# Fitting a nanobody to FabZ

An aspartate on a helix of FabZ, the beta-hydroxyacyl-(acyl-carrier-protein) dehydratase, is the meeting point for the binding loops of the nanobody studied here. Every structure and binding outcome described below is computed rather than measured.

Target sequence: MQLEYFQMVDRITDLDVGKRTITVESQVPETSTVFEGHFPGYPLMPGVLLTETMAQTSGWLLIALLKFERMPFLASVKEAKMRDFVKPGELLTINASLVHDGSGFAVTDANVRIGGKLKCNATLTFRHTPFPHPDLRVHMEAMAKRIGFPEQAIAHD

Starting nanobody: QVQLVESGGGLVQAGGSLTLSCVASGRTLSTYSMGWFRQAPGKEREFVAAIRLSTGKTNYADSVKGRFTISRDDAKNTVYLQMNSLKPEETAVYYCAAVDLGALYIFSGARIYWGQGTQVTVSS

Predicted structure:
């Protein structure tokens, strides 16, 4: 993860289009300018960055289910629960699943775990639209390859 | 923020050629894709061409491949669209557009910057 750049997803460890689920693994850095401010002497991952991590994980699931033909954009976060602290150097497992879709919207449930212990969870709603720019689709496909999407999960060029 | 100014629009006869320019100002645009959309009266805005400033790779709408060429001058922060063999159906307002492809929080929103547009009229 590079927190200053909002790079929250390191690699996909599982993507199941049939079950509509994704698992991501992300390494919290040992040092970051975020930890210098949040909090001096007691560095913790901000809840807003954990929410962004769950949103990016959900977005990767949704774009795969949409076959990269539509772009999901986060519309709302519901019932975000920060249950335990996340510290520098910890290895995160992030899960997301599709709960419901319809009328150009999709709802996901997502959670963050460390060593199987639940750290936080949320329900997220996305609106999906056609790609507003075709180079955005090209970029998203290239990024999917870098984080470990299998070739067959990326839409054909 | 990014500001885009188009120039080079005008009246041209069918089969003729025209070059559009888009000057960008503001931030460094190395992670951006810059290009052109057009909107004919009563139609939706459509993609024409783009160039990715980090790689120089291009993307063209099928309707313009082989006739239009996009290029750049990085020293002037300018993107050019050379339009050859123009057809009356290509009469439209042409908009310069820029999108930041370096933003990794893209599921939270993609910002496209738009110019004011320049009119291209192709007479038969």
């Amino acid at each position: 993860m590079q927190l200053e750049y909002f790079q929250m997803v390191d690699r996909i460890t599982d993507l199941d289009v049939g079950k509509r689920t994704i698992t991501v693994e992300s390494q919290v850095p040992e040092t970051s300018t975020v930890f210098e401010g949040h909090f001096p002497g007691y560095p913790l991952m901000p809840g807003v960055l954990l929410t962004e991590t769950m949103a990016q994980t959900s977005g990767w699931l949704l774009i795969a289910l949409l076959k990269f033909e539509r772009m999901p954009f986060l519309a709302s976060v519901k019932e975000a629960k920060m249950r335990d602290f996340v510290k520098p150097g910890e290895l995160l497992t992030i899960n997301a699943s599709l709960v419901h879709d319809g009328s150009g919207f999709a709802v996901t449930d997502a959670n963050v775990r460390i060593g199987g212990k639940l750290k936080c969870n949320a329900t997220l709603t996305f609106r999906h639209t056609p790609f507003p720019h075709p180079d955005l689709r090209v970029h998203m496909e290239a990024m999917a390859k870098r984080i470990g999407f299998p070739e067959q999960a990326i839409a054909h060029d | 923020q990014v500001q885009l100014v188009e120039s080079g629009g005008g009246l041209v006869q069918a089969g003729g050629s025209l070059t559009l320019s888009c000057v960008a100002s503001g931030r460094t645009l190395s992670t951006y894709s810059m290009g052109w959309f057009r909107q004919a009266p009563g139609k939706e805005r459509e993609f024409v061409a783009a160039i990715r400033l980090s790689t120089g790779k291009t993307n063209y709408a099928d309707s313009v491949k082989g006739r239009f060429t996009i290029s750049r001058d990085d020293a002037k922060n300018t993107v050019y669209l050379q339009m050859n063999s123009l057809k009356p159906e290509e009469t439209a307002v042409y908009y310069c557009a820029a999108v930041d492809l370096g933003a990794l929080y893209i599921f939270s929103g993609a910002r496209i910057y738009w110019g004011q547009g320049t009119q291209v009229t192709v007479s038969s």

Numbering runs sequentially along each chain, without an antibody scheme. The aspartate is target D135, touched by binder S33 in CDR1, R52 and N59 in CDR2, and L101 in CDR3. Further along CDR3, F107 lies between a target helix and strand. Each candidate makes replacements in the incumbent, the best nanobody so far, and is compared with it.

## 1. F107L and S108D

Introduced together, F107L and S108D are a large setback for predicted binding. Binder F107 originally rests against target Q56, G59, W60, M71, P72 and M140, while its neighbour S108 grazes target E52, F73 and L74. The candidate cannot be placed reliably. Losing the ring or bringing a negative charge near E52 could be responsible.

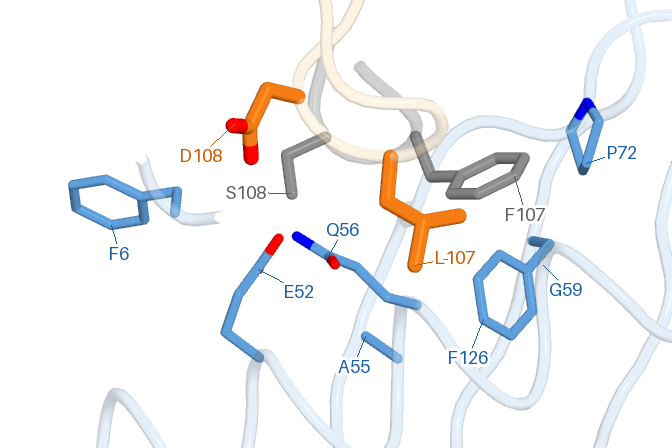
F107L and S108D near target E52, Q56 and P72, with old side chains gray, new ones orange and target residues blue. Here and below, any dashes link polar atoms that lie close in one sampled model; the discussion ignores those that don't recur across predictions.

## 2. L101F

With L101F, modelled binding comes out far weaker than for the incumbent. The leucine lies against target D135, L136 and H139, and its backbone hydrogen-bonds to H139. Phenylalanine yields no credible complex, perhaps because a rigid ring, though also hydrophobic, fits poorly where a branched chain sat.

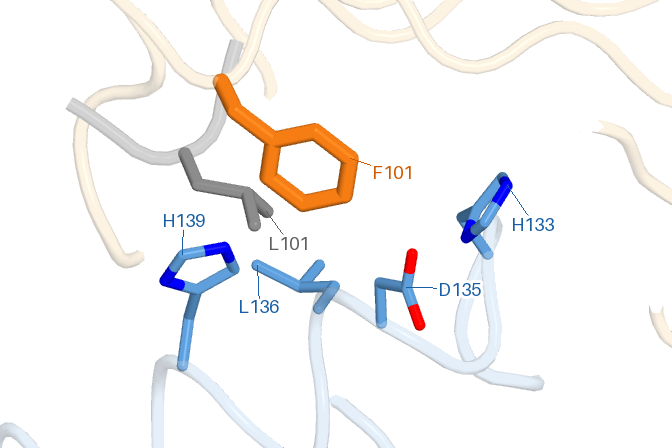
L101F beside target D135, L136 and H139.

## 3. Y105F

The predicted effect of Y105F on target engagement is neutral. Removing the hydroxyl from this CDR3 tyrosine ends its steady contact with target F6, which suggests that the contact contributes little. The starting design remains the incumbent.

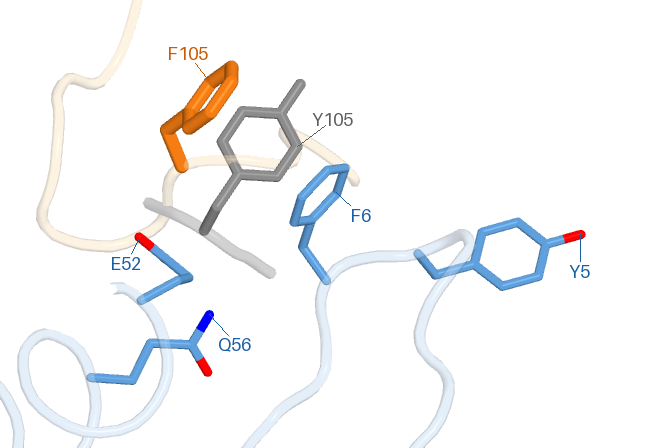
Y105F near target Y5, F6 and E52.

## 4. V99E

When V99E is applied, binding should weaken sharply. This CDR3 valine sits against target H133, and with glutamate no dependable pose emerges. A likely cost is stripping water from a charged group to fit it where a nonpolar one sat.

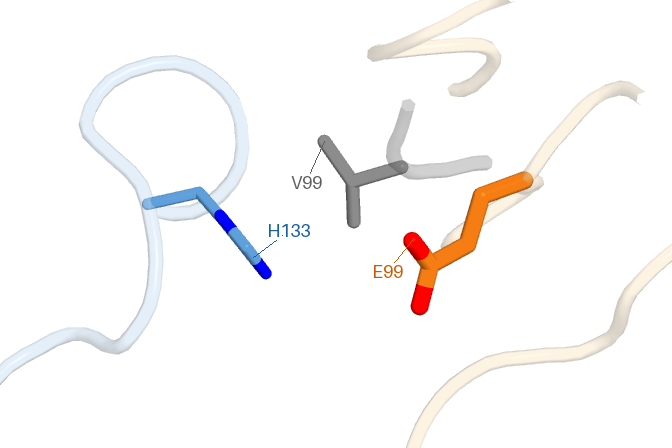
V99E beside target H133.

## 5. R52Y, N59Y and A110V

Together, R52Y, N59Y and A110V push predicted binding steeply downward. In the incumbent, R52 leans on target D135, N59 hydrogen-bonds to it, and A110 in CDR3 brushes target F73 and L136. The candidate's placement is uncertain. The tyrosines may crowd the aspartate, but no single replacement can be blamed.

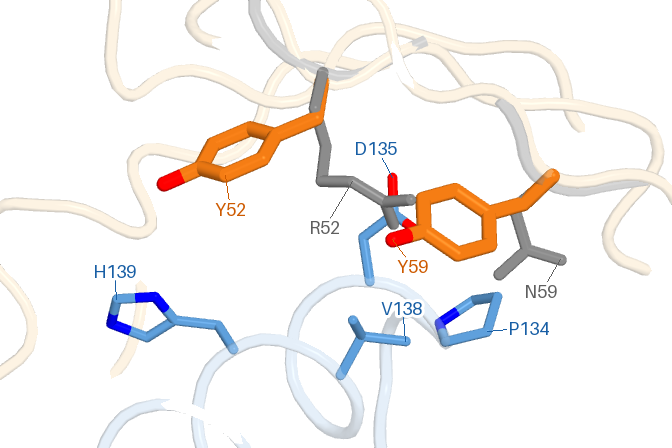
R52Y and N59Y, overlaid on the earlier pose, near target P134, D135 and H139.

## 6. L101G and Y105F

In this binder, L101G with Y105F is a major loss for computed binding. Neither the leucine's contacts around target H139 nor the tyrosine's with target F6 have reliable successors. Since Y105F alone is neutral, the probable cause is L101G, which removes a packing side chain and loosens the backbone.

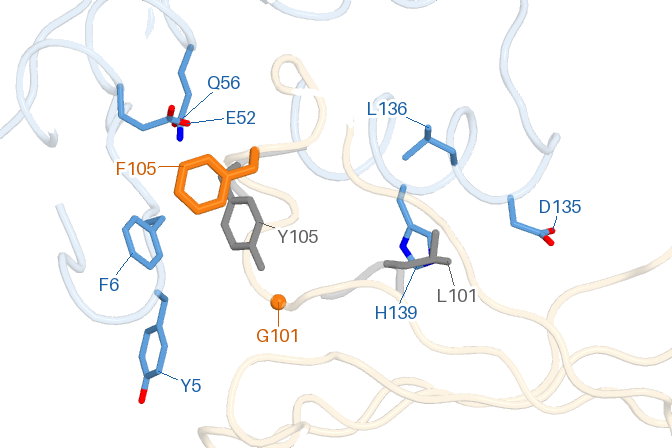
L101G and Y105F with target F6, L136 and H139.

## 7. Y105N and S108P

With Y105N and S108P, predicted binding comes out much weaker. The original residues touch target F6 and, lightly, the strand at F73 and L74, whereas the candidate finds no convincing position. Proline may distort CDR3, although its effect cannot be separated from the asparagine's.

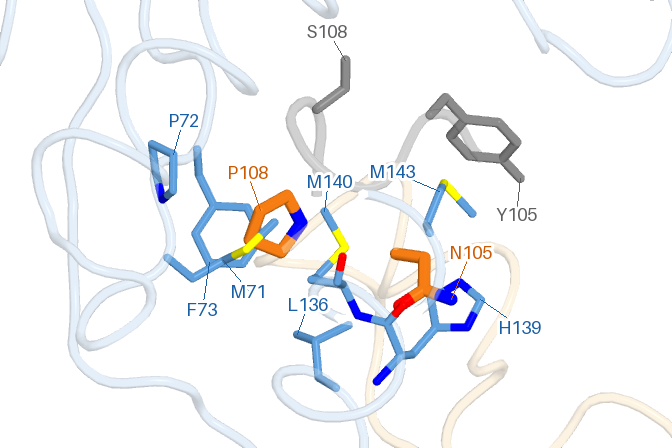
S108P and Y105N, overlaid on the earlier pose, with target P72, F73 and M140.

## 8. N59Y and L101H

The modelled effect of N59Y and L101H is reduced target engagement. Binder Y59 keeps the hydrogen bond to target D135 and adds packing from H133 through D135. Binder H101, however, trades the leucine's contacts with target D135, L136 and H139 for H133, and binder S33 loses its hold on D135. These losses appear to outweigh the gains, which include a salt bridge from binder E44 to target R70.

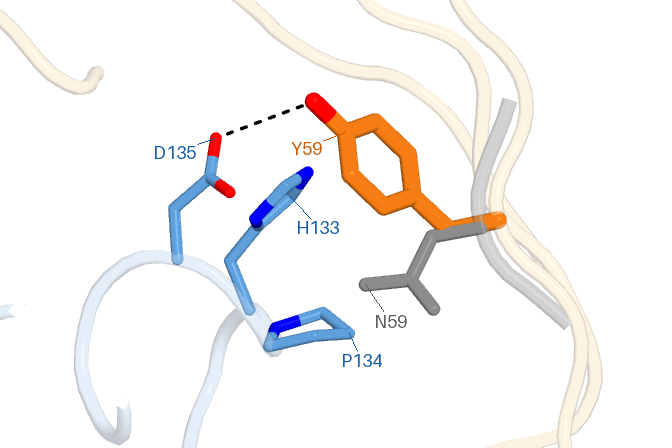
N59Y near target H133, P134 and D135, with the old binder overlaid on the new pose.

## 9. S33R

When S33R is applied, binding is expected to weaken greatly. The serine nestles against target D135 and hydrogen-bonds to it. Arginine could in principle pair with that aspartate, yet no trustworthy complex results, suggesting too little room for a long side chain.

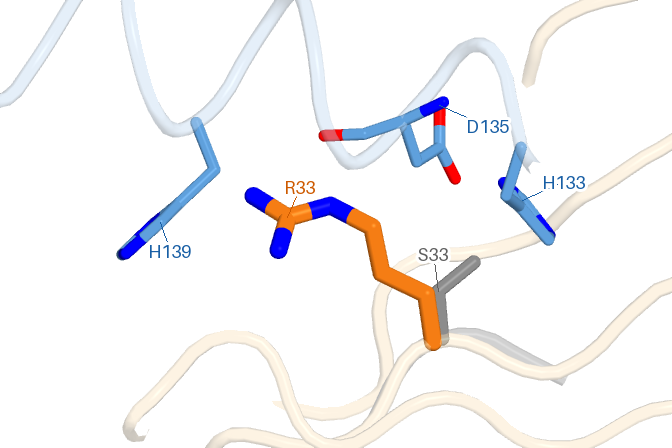
S33R, overlaid on the earlier pose, near target H133, D135 and H139.

## 10. F107L

On its own, F107L drives predicted binding far downward. The phenylalanine occupies the pocket around target G59, W60 and P72, with a backbone-to-backbone hydrogen bond to target L74. Leucine gives no reliable pose, so hydrophobicity alone seems insufficient here. This replacement could by itself account for the first candidate's result.

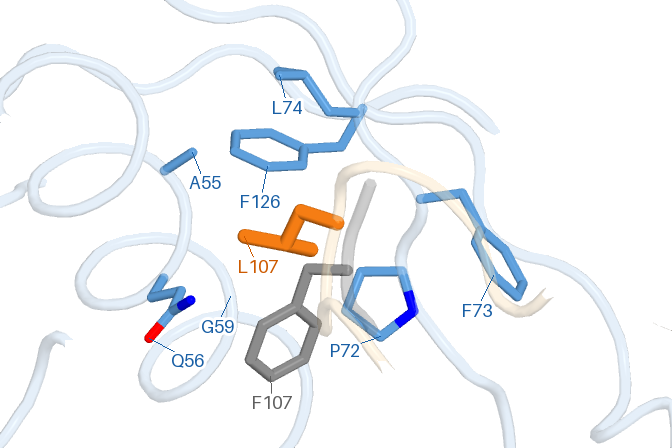
F107L among target Q56, G59, P72 and L74.

## 11. S33Y and S108K

Introduced as a pair, S33Y and S108K are a severe setback for modelled binding. The serines respectively hydrogen-bond to target D135 and skim target E52, and the candidate has no well-defined placement. Crowding at position 33 would agree with the arginine result, though the lysine may also contribute.

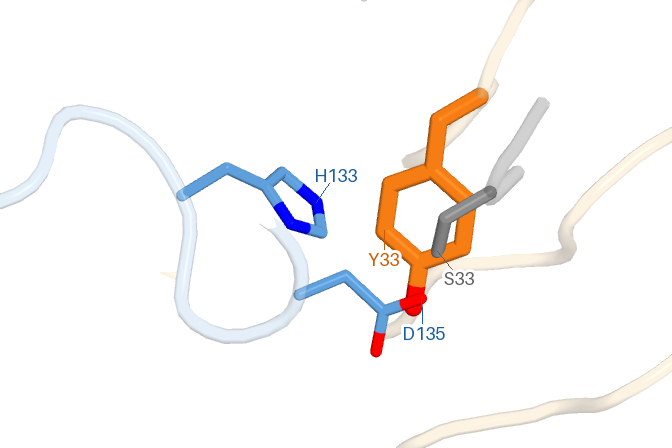
S33Y beside target H133 and D135.

## 12. L101Q, L104M and F107Y

With L101Q, L104M and F107Y, computed binding comes out far weaker, and the starting design stays the incumbent. The new contacts cannot be assigned with confidence. Binder L104 only grazes target Y5 and F6, so suspicion falls more on the polar groups added at the closely packed positions 101 and 107.

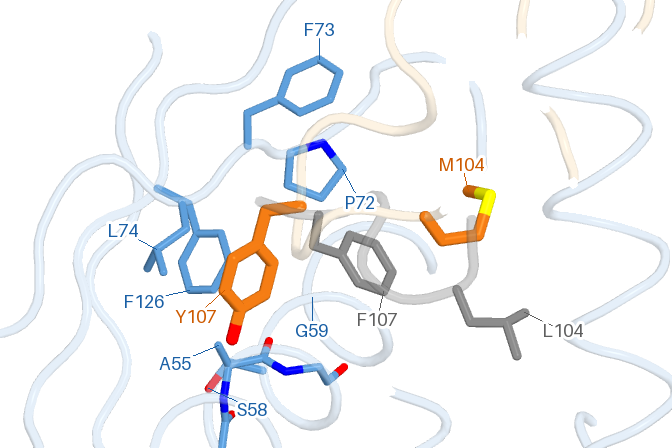
F107Y and L104M, overlaid on the earlier pose, with target A55, G59 and F126.

## 13. A110V

The predicted effect of A110V is improved target engagement. Alanine scarcely reaches target F73 and L136, whereas valine settles against L136, plausibly filling a hydrophobic gap with its extra methyl groups. This also points to the tyrosines as the trouble in candidate 5. A110V is carried forward in a new incumbent.

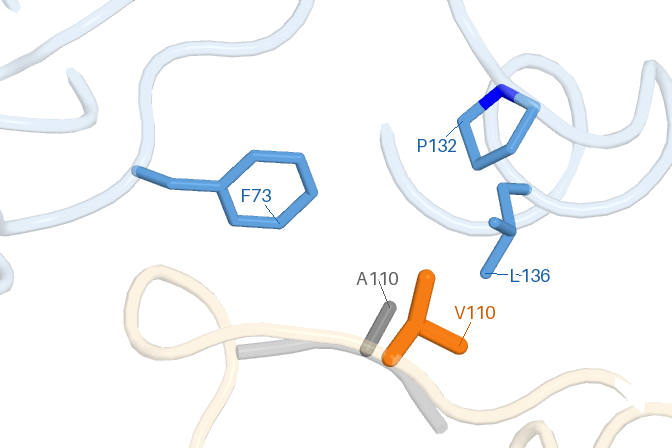
A110V near target F73, P132 and L136.

## 14. A50N and V99Y

When A50N and V99Y are applied, binding should weaken drastically. Binder A50 in CDR2 lightly touches target H133 and D135, while V99 now meets target H133 and L136. The candidate cannot be positioned reliably. Both side chains grow near H133, so overcrowding is a reasonable inference.

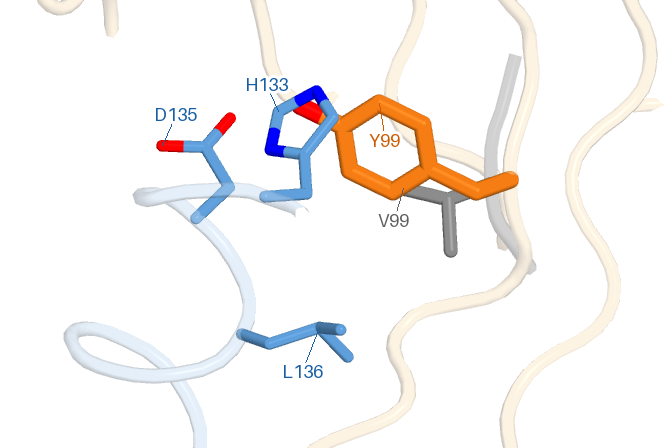
V99Y, overlaid on the earlier pose, near target H133, D135 and L136.

## 15. L104G and Y105R

Together, L104G and Y105R push predicted binding upward. In the incumbent, Y105 has no persistent contact, but R105 lies against target F6 and E52 and forms a salt bridge with E52. Position 104 stays peripheral, and binder I106 gains contact with target L136. Charge pairing is an attractive explanation, although glycine's flexibility may also help. Both replacements join the incumbent.

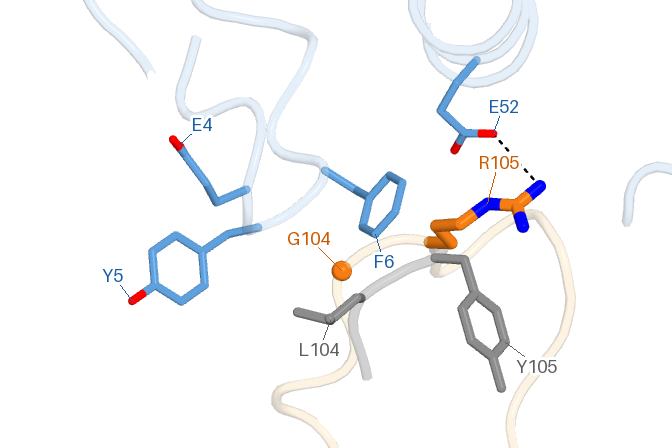
Y105R and L104G near target Y5, F6 and E52.

## 16. V99L

Introduced into this incumbent, V99L is a neutral change for predicted binding. Leucine extends the valine's contact with target H133 to D135 and L136, and binder F47 also reaches H133. Meanwhile binder L101 loses D135, so gains and losses may cancel. The incumbent is unchanged.

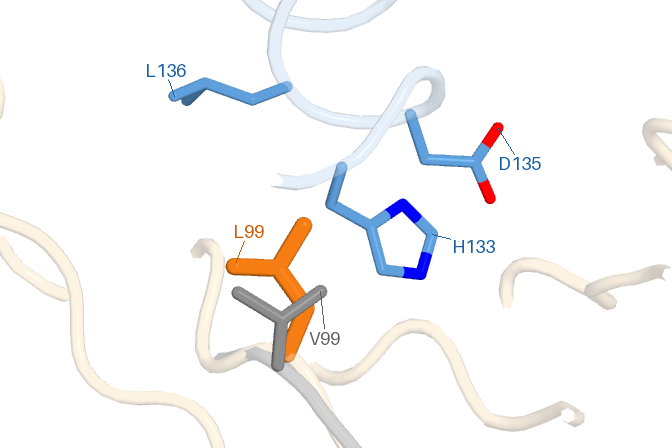
V99L beside target H133, D135 and L136.

## 17. R52Y, F107N and G109P

With R52Y, F107N and G109P, modelled binding comes out about equal to the incumbent's, and the pose shifts. Binder Y52 gives up the arginine's salt bridge with target D135. N107 exchanges the ring's packing for a hydrogen bond to the backbone of target A55, and P109 presses on target F73, which glycine only brushed.

Binder R105 also leaves target F6 and E52 for the backbone of Y5. New contacts apparently compensate for the missing ring in this arrangement, but the replacements are not kept.

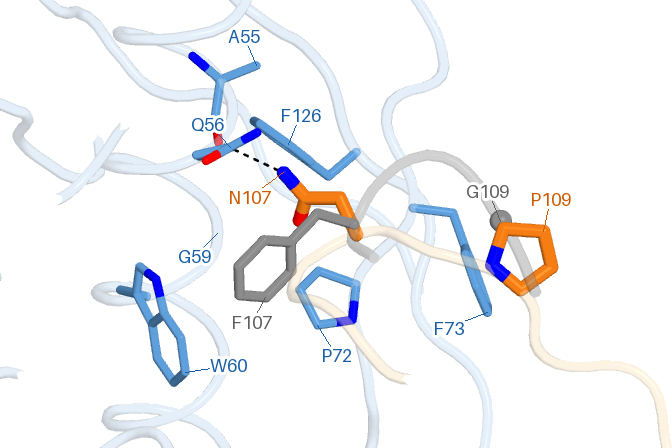
F107N and G109P near target A55, W60 and F73.

## 18. R52I, V99L and A103G

The computed effect of R52I, V99L and A103G is improved target engagement. Binder I52 still touches target D135, without the salt bridge, and L99 again spreads from target H133 to D135 and L136. In CDR3, G103 grazes target Y5 and F6, where alanine had no steady contact.

Binder Y32 gains target D135 and H139, while L101 keeps only its packing against H139. Since V99L alone is neutral, the benefit probably requires at least one of the other replacements. All three are kept.

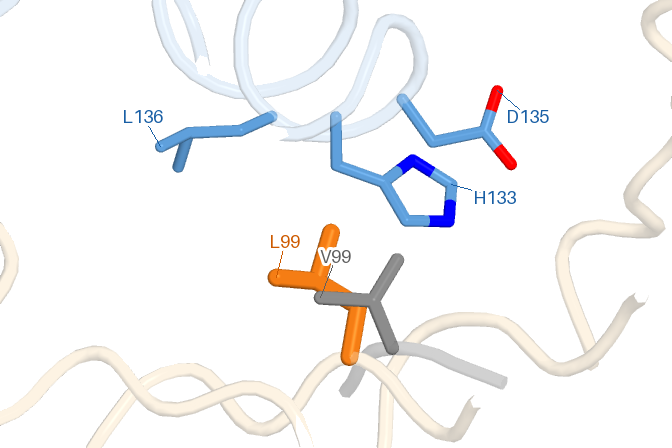
V99L with target H133, D135 and L136.

## What the predictions favor

Candidate 18 is the best design overall, with predicted binding far better than at the start. It carries R52I, V99L, A103G, L104G, Y105R and A110V, and its interface is modelled with confidence.

Final nanobody: QVQLVESGGGLVQAGGSLTLSCVASGRTLSTYSMGWFRQAPGKEREFVAAIILSTGKTNYADSVKGRFTISRDDAKNTVYLQMNSLKPEETAVYYCAALDLGGGRIFSGVRIYWGQGTQVTVSS

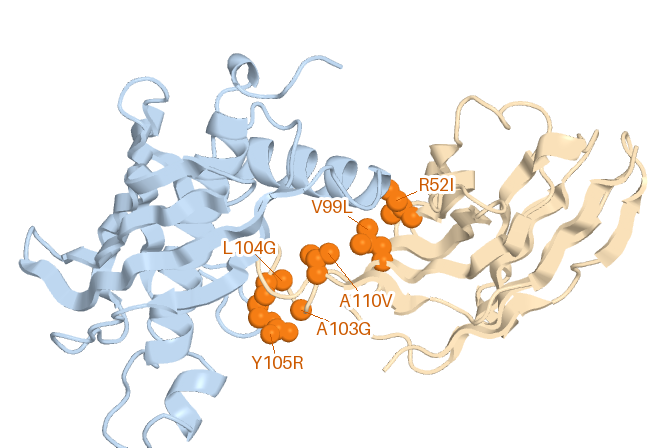
The final complex, with the target pale blue, the binder pale orange and side chains that differ from the start as orange spheres.

The predictions favor a largely hydrophobic CDR3. Binder F107 fills the pocket by target W60 and pairs its backbone with target L74, while I106 covers target W60 and M140. Branched aliphatic side chains suit the adjoining surface: valine or leucine at 99 against target H133, leucine at 101 against H139, and valine at 110 against F73 and L136. Framework residues F37 and F47 add support at target H133 and P134.

Around target D135, close fit appears to matter more than opposite charge. A small hydrogen-bonding serine is favored at binder position 33, while position 52 need not be positive. Arginine is instead favored at 105, near target F6 and E52, in company with glycine at 104. In the final model it packs there without a clear salt bridge, and binder S108 hydrogen-bonds to E52.

The predictions argue against bulk at binder position 33, negative charge at 99, and exchanging the leucine at 101. They also disfavor replacing F107, whose loss is tolerated only alongside other replacements and in a shifted pose.